Seminar notes: designing an antibody Fv against a minor capsid protein

The target is a minor capsid protein from Lactobacillales, possibly a single domain of it: MLKVDPKMLVDTIKYSEYQGTDDVYQEAKYAEPIIIDYVRIDRNQVFSRDATQTKVIAEAVIFCFASATDPLPEFKEQSLIIFDGKEYILQRVITNKEPFQNVIFNYELEVL
The starting design is an antibody Fv, heavy chain (HC) then light chain (LC), each numbered sequentially from its first residue: VH: QVQLVQSGGGLVQPGGSLRVSCAASGFQIEFNVMDWVRQAPGKGFEWVGRSRDLLGDFTTEYAASVRGRFTISRHTSEDLLYLELNTVKTEDTAVYFCARAMKSQLPSPEPKYVIDIWGQGTMVTVSS VL: DIQMTQSPSSVSASVGDRVIITCRASQGIGGYLAWYQQKPGRAPRLLIYDASRLQSGVPSRFSGRGSGTEFTLTINSLQPEDFATYYCQQYDSLPLTFGGGTKVEIK

Predicted structure:
């Protein structure tokens, strides 16, 4: 098991899981928020680059670690991530494994 | 694999001392609230104490029945939790369980913690 | 301290039976209640937390309900491996307190 430096994991977020859309108005529905401790919020924007324009693809990346983050739900794209008094939409969940093992090391949550 | 493996324990005379140890694997102990819970032979459970996580500055709380006699400590870099039993009494005879607690997923203005992983238990017998 | 009163203290049942265990708190605890299974000589296993949330790896025949002061654990189709003692436990406040246990025995 790769150990994570405790100094990296000082942030807290709220997570509201996406539960589909309202049949009548096609509005997203969300579960009540839960509080997730021991994450790292990297507030640097992530950009795509193509030949014609630079596009922001994430406002921040949230790092969640299997050995530390509490609780660690099964993150669902389109869910809400809440920090700094603002709601973000979870765009992408990147799963990274431990070296030489098929065991989750962390998730990277790209949010807009 | 997440688990808690306990060691120590045994026979101790009233007024004596001993230490029970708990080794965590599969997670880093500093990120979890940790509890000690005991079960006297043939009886139910009694919470003994809590060591808070890093965000709680590793502060401790104890049941009234053991406060001032028992001490919970951590060796965080080695993922070890200890319970030191001092000035023991015959009523301290029990199986002692190390436990990890996780955050409740219910909305709350203050965090609540539920035990999700138990160690295998360590018998402590206080007898003359 | 919050007293947890559990009933019945024991139940004799057959494989396939529906078993219902009740837990009452001496004051409101919201949904901060867990259910544990313990077999002789073994550590407890978490079944249900937050009153109704099933722990990962626990069979769906286990379910929990309740809020405030009254809670139930239901085993919908008792299996041979379910003969054990069951405990409720509140975590709304310290000290953590447990029910007295319910022994589920083979009939």
């Amino acid at each position: 098991m790769l150990k994570v430096d405790p100094k990296m994991l000082v942030d807290t977020i709220k997570y509201s899981e996406y539960q589909g859309t309202d049949d009548v108005y096609q509005e997203a529905k969300y579960a009540e928020p839960i509080i997730i401790d021991y994450v790292r919020i990297d507030r640097n924007q992530v950009f795509s680059r193509d030949a014609t324009q630079t596009k922001v693809i994430a406002e921040a990346v949230i790092f969640c670690f299997a050995s530390a983050t509490d609780p660690l739900p099964e993150f669902k794209e389109q869910s809400l991530i809440i920090f700094d008094g603002k709601e973000y939409i979870l765009q992408r969940v990147i799963t990274n494994k431990e070296p030489f093992q098929n065991v989750i090391f962390n998730y990277e949550l790209e949010v807009l | 694999q997440v688990q808690l493996v306990q060691s120590g324990g045994g026979l101790v005379q009233p007024g004596g001392s001993l230490r029970v140890s708990c080794a965590a694997s599969g997670f880093q102990i500093e990120f979890n609230v940790m509890d000690w819970v005991r079960q006297a032979p043939g009886k139910g459970f009694e919470w003994v104490g809590r060591s808070r996580d890093l965000l709680g500055d590793f502060t401790t709380e104890y049941a009234a029945s053991v406060r001032g006699r028992f001490t919970i400590s951590r060796h965080t870099s080695e993922d070890l939790l200890y319970l030191e039993l001092n000035t023991v009494k015959t009523e301290d005879t029990a199986v002692y369980f190390c436990a990890r607690a996780m955050k409740s997923q219910l909305p709350s203005p203050e965090p609540k913690y539920v035990i999700d992983i138990w160690g295998q238990g360590t018998m402590v017998t206080v007898s003359s | 301290d919050i007293q947890m009163t559990q009933s019945p203290s024991s139940v004799s049942a057959s494989v396939g039976d529906r078993v219902i265990i009740t837990c009452r708190a001496s004051q409101g605890i919201g949904g901060y209640l867990a259910w544990y299974q313990q077999k002789p000589g073994r550590a407890p296993r978490l079944l249900i937390y937050d009153a109704s949330r099933l722990q990962s790896g626990v069979p769906s025949r286990f379910s929990g309900r309740g809020s405030g002061t009254e809670f139930t654990l239901t085993i919908n189709s008792l299996q041979p491996e379910d003969f054990a003692t069951y405990y409720c436990q509140q975590y709304d406040s310290l000290p953590l307190t447990f029910g007295g246990g319910t022994k589920v025995e083979i009939k």
Every structure, contact and binding outcome you will hear about here was computed; none was measured.

1. The HC N32E variant: predicted to bind the target worse than the starting design, which was our first running best. N32 sits in CDR-H1, and in the starting model it only grazed the target's D70. The model gave E32 no reliable position, so we can't list its new contacts. A likely reason is charge: E and the target's D70 are both negative, and like charges repel. The starting design stayed the running best.

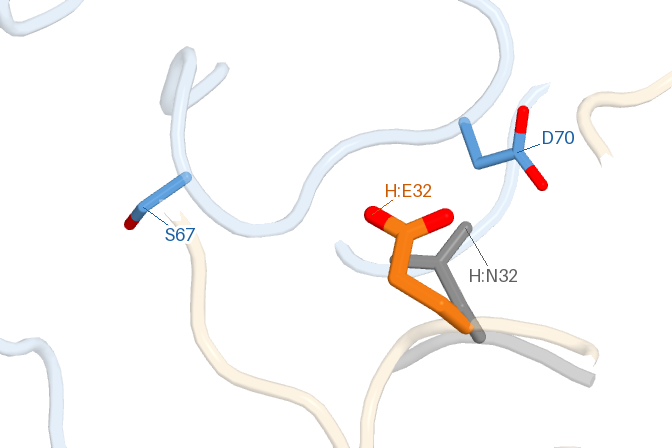
Close-up of HC N32E with the target's S67 and D70; the old side chain is gray, the new one orange and the target's residues blue. Only one of the repeated predictions is pictured each time, with dashes for its possible hydrogen bonds; the discussion ignores those that don't recur across predictions.

2. Consider HC Q28D/K103N. Relative to the running best, the predicted affinity for the target was lowered. Q28, in CDR-H1, had rested against the target's K3 and V4 and hydrogen-bonded to V4's backbone and to S67. K103, in CDR-H3, had formed a salt bridge, a pairing of opposite charges, with the target's D37, and had lain against D70 and P71. Neither new residue was placed reliably. N103 has no charge to offer D37, which may have hurt, but with two mutations we couldn't divide the blame. The starting design was kept.

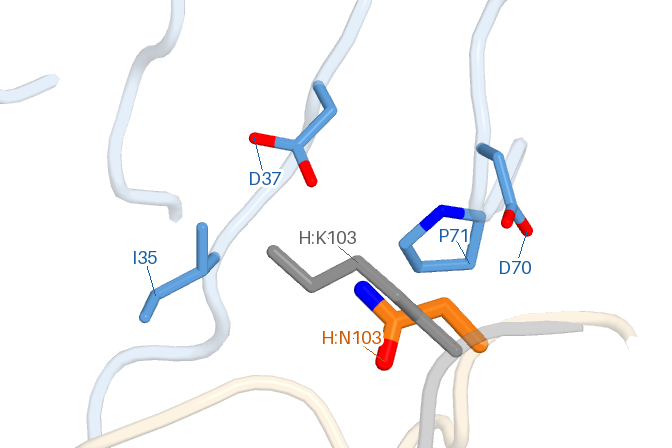
Close-up of HC K103N with the target's I35, D37, D70 and P71.

3. HC L55I was likely a wash, with predicted binding about level with the running best. L55 is in CDR-H2, where its side chain touched the target's D37 and Y38 and its backbone hydrogen-bonded to Y38. I55 kept every one of those contacts. That fits the chemistry, since L and I are both greasy and equal in size. With no gain, the mutation was not carried forward.

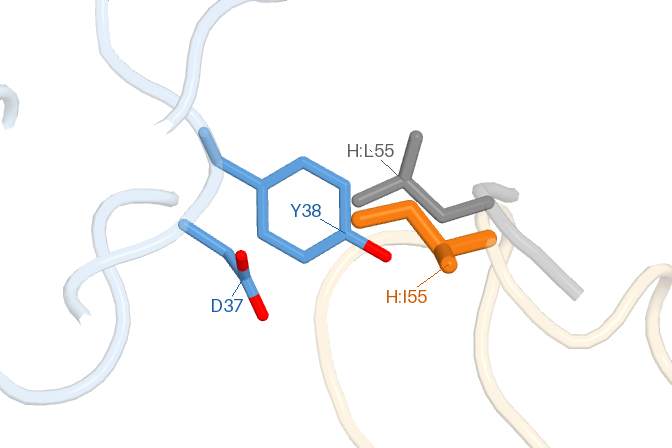
Close-up of HC L55I with the target's D37 and Y38.

4. With HC G26P/L54Q in place, binding to the target was predicted to be weaker than for the running best. G26, in CDR-H1, had made only slight contact with the target's M1. L54, in CDR-H2, had done more: its side chain lay against the target's Y38, and its backbone hydrogen-bonded to the same residue. Neither replacement had a dependable position in the model. Swapping greasy L for polar Q beside an aromatic ring may have cost something, though P26 could equally have contributed. The design was dropped.

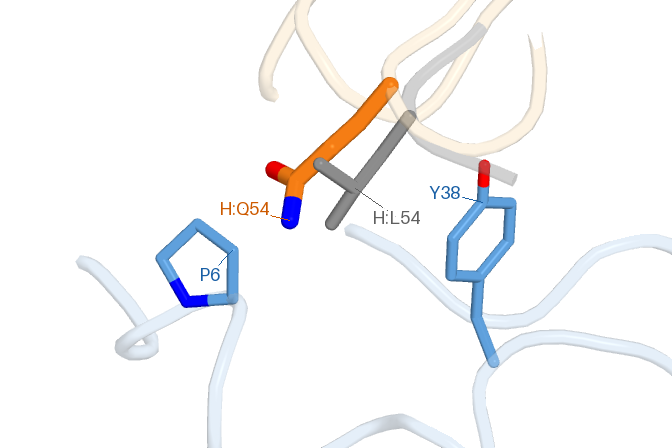
Close-up of HC L54Q with the target's P6 and Y38.

5. The HC K103E variant showed poorer predicted binding. This was a single mutation, so here the result belongs to position 103 alone. K103 had paired its positive charge with the target's D37, and its backbone had hydrogen-bonded to D70. E103 could not be placed with confidence. The probable reason is charge reversal: a negative side chain now faced two negative target residues, D37 and D70. The starting design remained the running best.

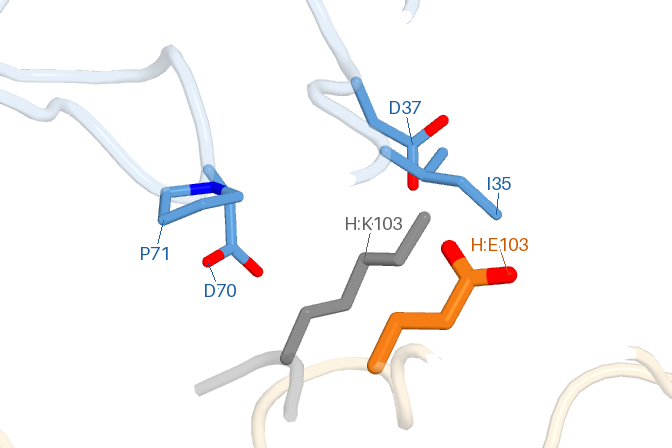
Close-up of HC K103E with the target's I35, D37, D70 and P71.

6. The HC D53N/L55K variant: no gain and no loss in predicted binding. Both residues are in CDR-H2. N53 kept D53's hydrogen bond to the target's Y38 and its contact with that ring. K55 kept L55's contacts and added a salt bridge with the target's D37 and a hydrogen bond to T12. Q105 also reached the target's P73, but L54 lost both its contacts with Y38. Gains and losses may have cancelled out; the contacts alone can't settle it. Neither mutation was carried forward.

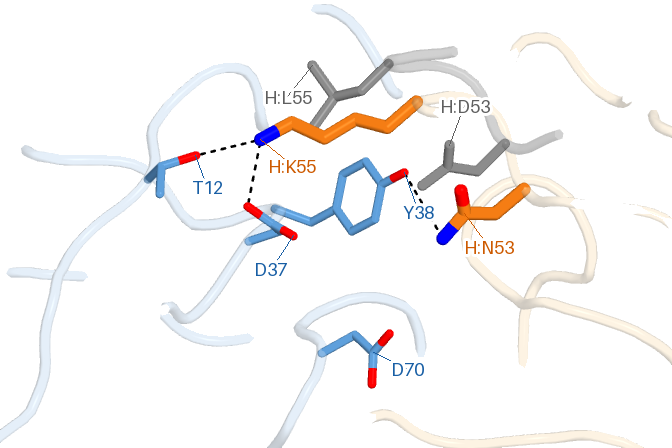
Close-up of HC L55K and D53N with the target's T12, D37, Y38 and D70.

7. Consider HC L55P/K103Q. Relative to the running best, the predicted affinity for the target was lowered. L55 had touched the target's D37 and Y38, and K103 had held D37 by a salt bridge and D70 by a backbone hydrogen bond. Neither P55 nor Q103 settled into a trustworthy position. One suspicion falls on P55, because proline has no backbone NH and restricts a loop's shape, but the two changes came together. The design was set aside.

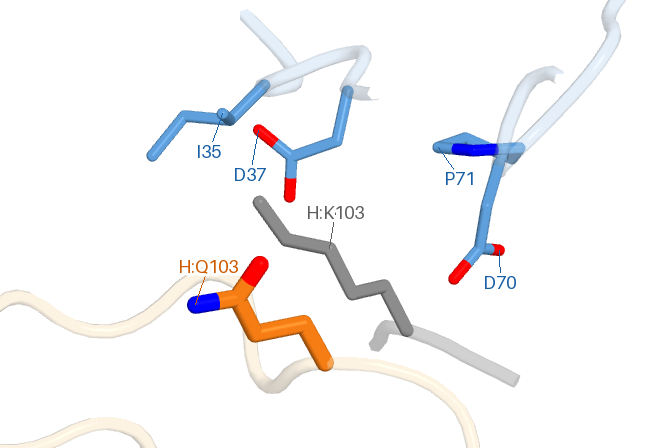
Close-up of HC K103Q with the target's I35, D37, D70 and P71.

8. HC S108N was likely a wash, with predicted binding about equal to the running best. S108 is in CDR-H3 but had no lasting contact with the target, and N108 had none either. Exchanging one small polar residue for another, away from the target, would be expected to change little. The starting design was kept.

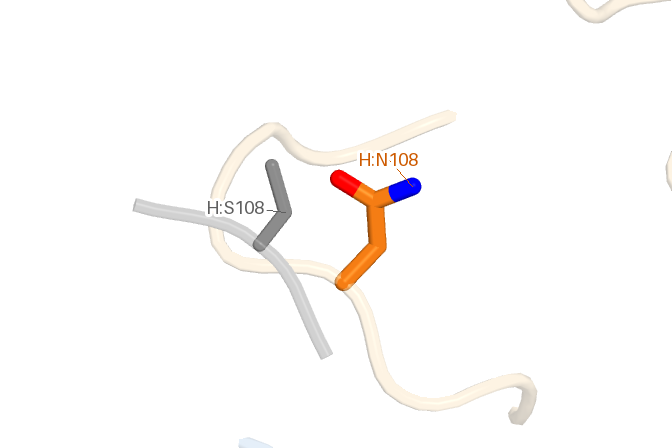
Close-up of HC S108N, with no target residue close enough to be drawn.

9. With HC K103Q/Q105R in place, binding to the target was predicted to be about the same as for the running best. Q103 replaced the salt bridge to the target's D37 with a hydrogen bond, kept the backbone hydrogen bond to D70, and added one from its side chain to D70's backbone. Q105 had rested on the target's P71; R105 brushed I34, P71, L72 and P73 only lightly. Q can still hydrogen-bond without a charge, which may be why position 103 held on. The pair was not carried forward.

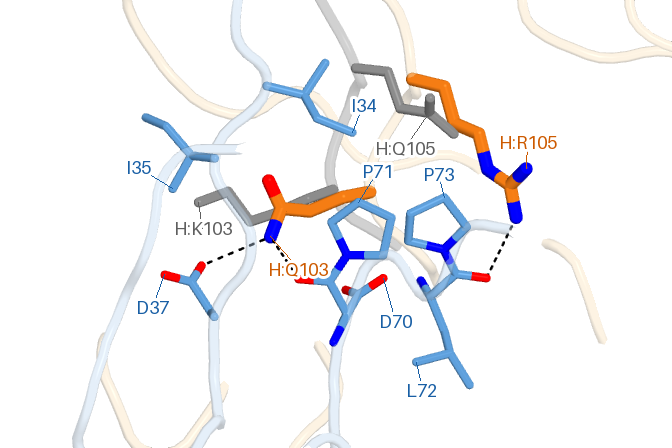
Close-up of HC K103Q and Q105R with the target's I34, I35, D37, D70, P71, L72 and P73.

10. The HC Q28D/S108M variant showed poorer predicted binding. Q28 had touched the target's K3 and V4 and hydrogen-bonded to V4's backbone and to S67, while S108 had touched nothing steadily. Neither D28 nor M108 was placed reliably. The loss of Q28's contacts is the likelier cause, since D is shorter and may not reach the same partners, but M108 can't be ruled out. The starting design was still the one to beat.

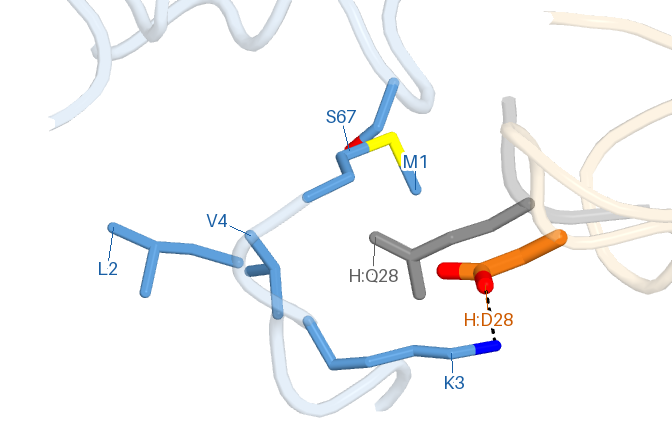
Close-up of HC Q28D with the target's M1, L2, K3, V4 and S67.

11. The HC K103Q/Q105Y variant: predicted to bind the target better. Q103 hydrogen-bonded to the target's D37 and D70, as it had beside R105. Y105 rested on the target's I34, P71 and P73, where Q105 had touched only P71. P107 lost its contact with the target's E32. Set against K103Q/Q105R, this design isolates Y against R at 105, and Y came out ahead, plausibly because an aromatic ring suits a greasy, proline-rich patch. Both mutations were carried forward in the new running best.

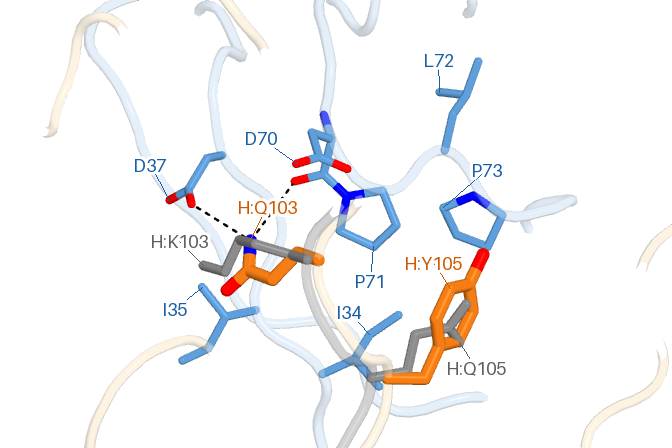
Close-up of HC K103Q and Q105Y with the target's I34, I35, D37, D70, P71, L72 and P73.

12. Consider HC L55K, now on its own. Relative to the running best, the predicted affinity for the target was raised, and by a large margin. K55 kept L55's contacts with the target's D37 and Y38, then added a salt bridge with D37 and a hydrogen bond to T12. Opposite charges attract, so the D37 pairing is the natural explanation. The contacts don't say why the gain was so much clearer here than beside D53N in the earlier background. L55K joined the running best.

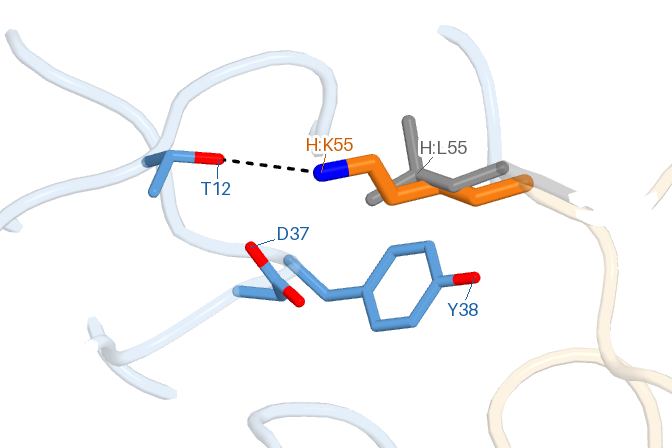
Close-up of HC L55K with the target's T12, D37 and Y38.

13. HC Q28A/K55N was likely a serious setback, predicted to bind far worse than the running best. Q28 had been hydrogen-bonded to the target's V4 backbone and S67, and K55 had been tied to D37 and T12. Neither A28 nor N55 had a reliable position. A's side chain can't hydrogen-bond, and N carries no charge for D37, so both changes may have hurt; their shares are unknown. The running best was unchanged.

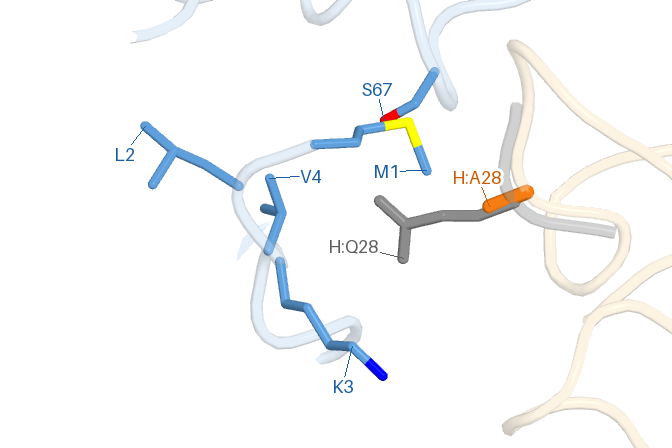
Close-up of HC Q28A with the target's M1, L2, K3, V4 and S67.

14. With HC Q103S/Y105V in place, binding to the target was predicted to be far weaker than for the running best. S103 still hydrogen-bonded to the target's D70 but lost D37. V105 kept I34 and lost P71, and F27 came away from S67. Both new side chains are smaller, so they probably reached less of the target. We couldn't separate the two, and the design was dropped.

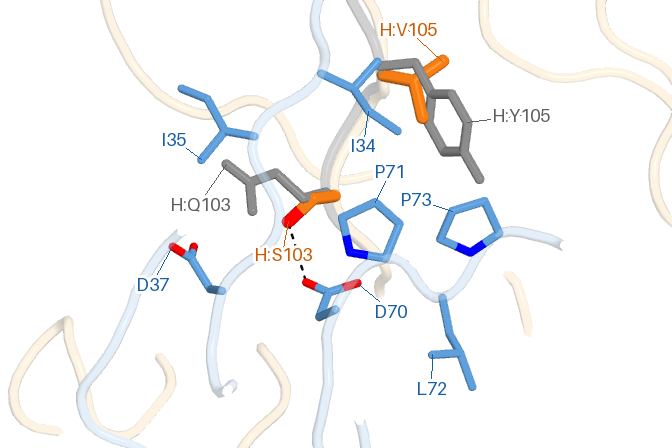
Close-up of HC Q103S and Y105V with the target's I34, I35, D37, D70, P71, L72 and P73.

15. The HC N32K/A101G variant showed better predicted binding. N32 had only grazed the target's D70; K32 formed a salt bridge with it and hydrogen-bonded to T69's backbone. Position 101, in CDR-H3, had no steady target contact before or after. The new contacts point to K32, whose positive charge suits D70, but A101G was never tested alone. Both mutations were carried forward.

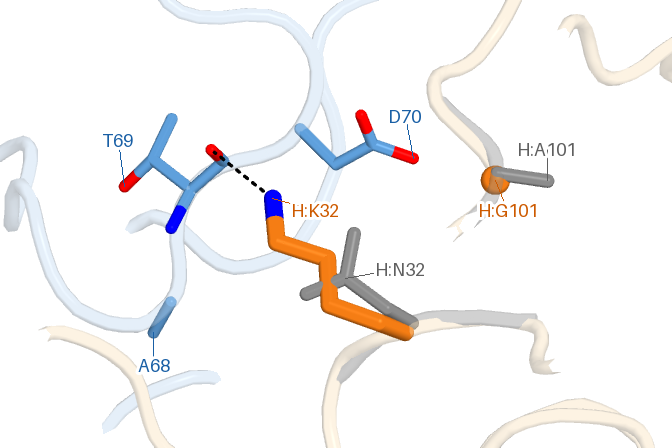
Close-up of HC N32K and A101G with the target's A68, T69 and D70.

16. The HC Q28I/Y105F variant: predicted to bind the target worse. I28 kept only the backbone-to-backbone hydrogen bond with the target's S67. F105 still met P71 and P73, exchanging I34 for L72. Elsewhere, K32 lost its hydrogen bond to T69, while Q103 and P107 gained contacts. I's side chain can't hydrogen-bond as Q's did, which may explain the drop, though F105 came along too. The running best stood.

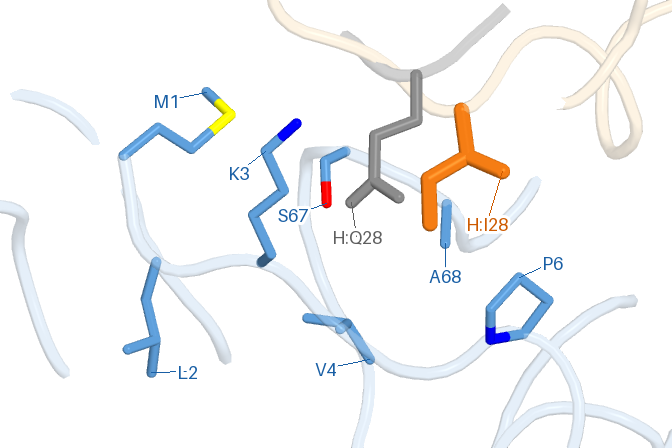
Close-up of HC Q28I with the target's M1, L2, K3, V4, P6, S67 and A68.

17. Consider HC G26H. Relative to the running best, the predicted affinity for the target was neither raised nor lowered. G26 had lightly touched the target's M1 and S67; H26 did the same and also brushed Q101. K32's salt bridge with D70 disappeared from this model, and the contacts don't explain why that cost nothing overall. G26 was kept.

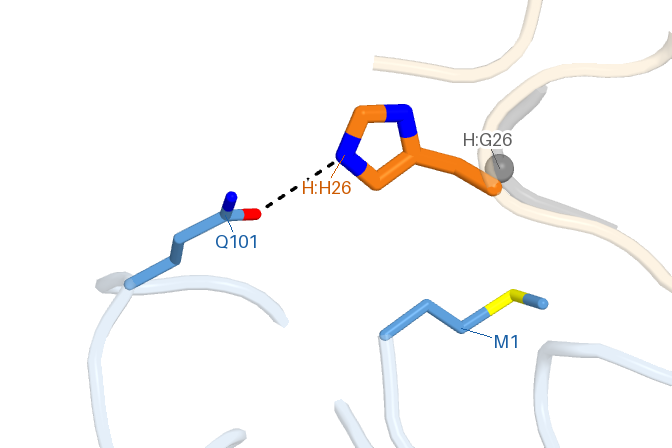
Close-up of HC G26H with the target's M1 and Q101.

The overall best was therefore the design carrying HC N32K/L55K/A101G/K103Q/Q105Y, predicted to bind far better than the starting design: VH: QVQLVQSGGGLVQPGGSLRVSCAASGFQIEFKVMDWVRQAPGKGFEWVGRSRDLKGDFTTEYAASVRGRFTISRHTSEDLLYLELNTVKTEDTAVYFCARGMQSYLPSPEPKYVIDIWGQGTMVTVSS VL: DIQMTQSPSSVSASVGDRVIITCRASQGIGGYLAWYQQKPGRAPRLLIYDASRLQSGVPSRFSGRGSGTEFTLTINSLQPEDFATYYCQQYDSLPLTFGGGTKVEIK

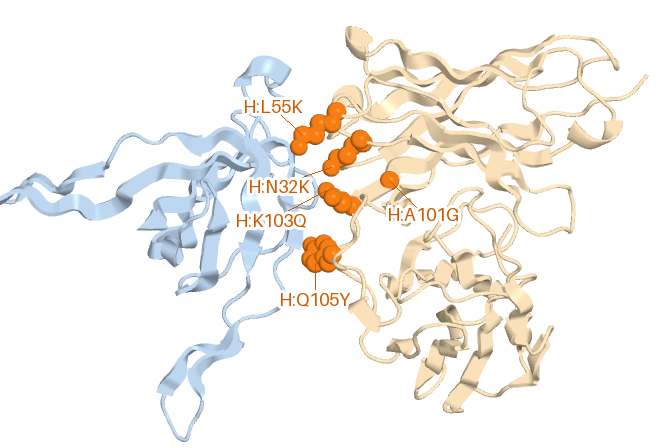
The whole final complex, target pale blue and binder pale orange, with the side chains that differ from the start as orange spheres.

So what does this target want? The predictions favor an HC-led interface that answers its acidic residues, D37 and D70. At 55, K was the clearest single gain; L and I were interchangeable, and P and N appeared only in poorer designs, each with a partner. At 32, K looks favorable beside D70, with A101G as an untested companion, while E alone was worse. At 103, avoid E; Q works with Y105, though Q was never compared with K by itself. At 105, the predictions favor Y over R against I34 and the prolines; V and F came in weaker designs, but never alone. Keep Q28: D, A and I all accompanied losses, always with another mutation present. Keep L54 against Y38 too, with similar caution, since Q was tried only alongside G26P. Positions 26 and 108 offered little: H26 and N108 changed nothing. In short, the predictions favor positive or hydrogen-bonding side chains near the acids, an aromatic one on the proline patch, and no added negative charge beside D37 or D70.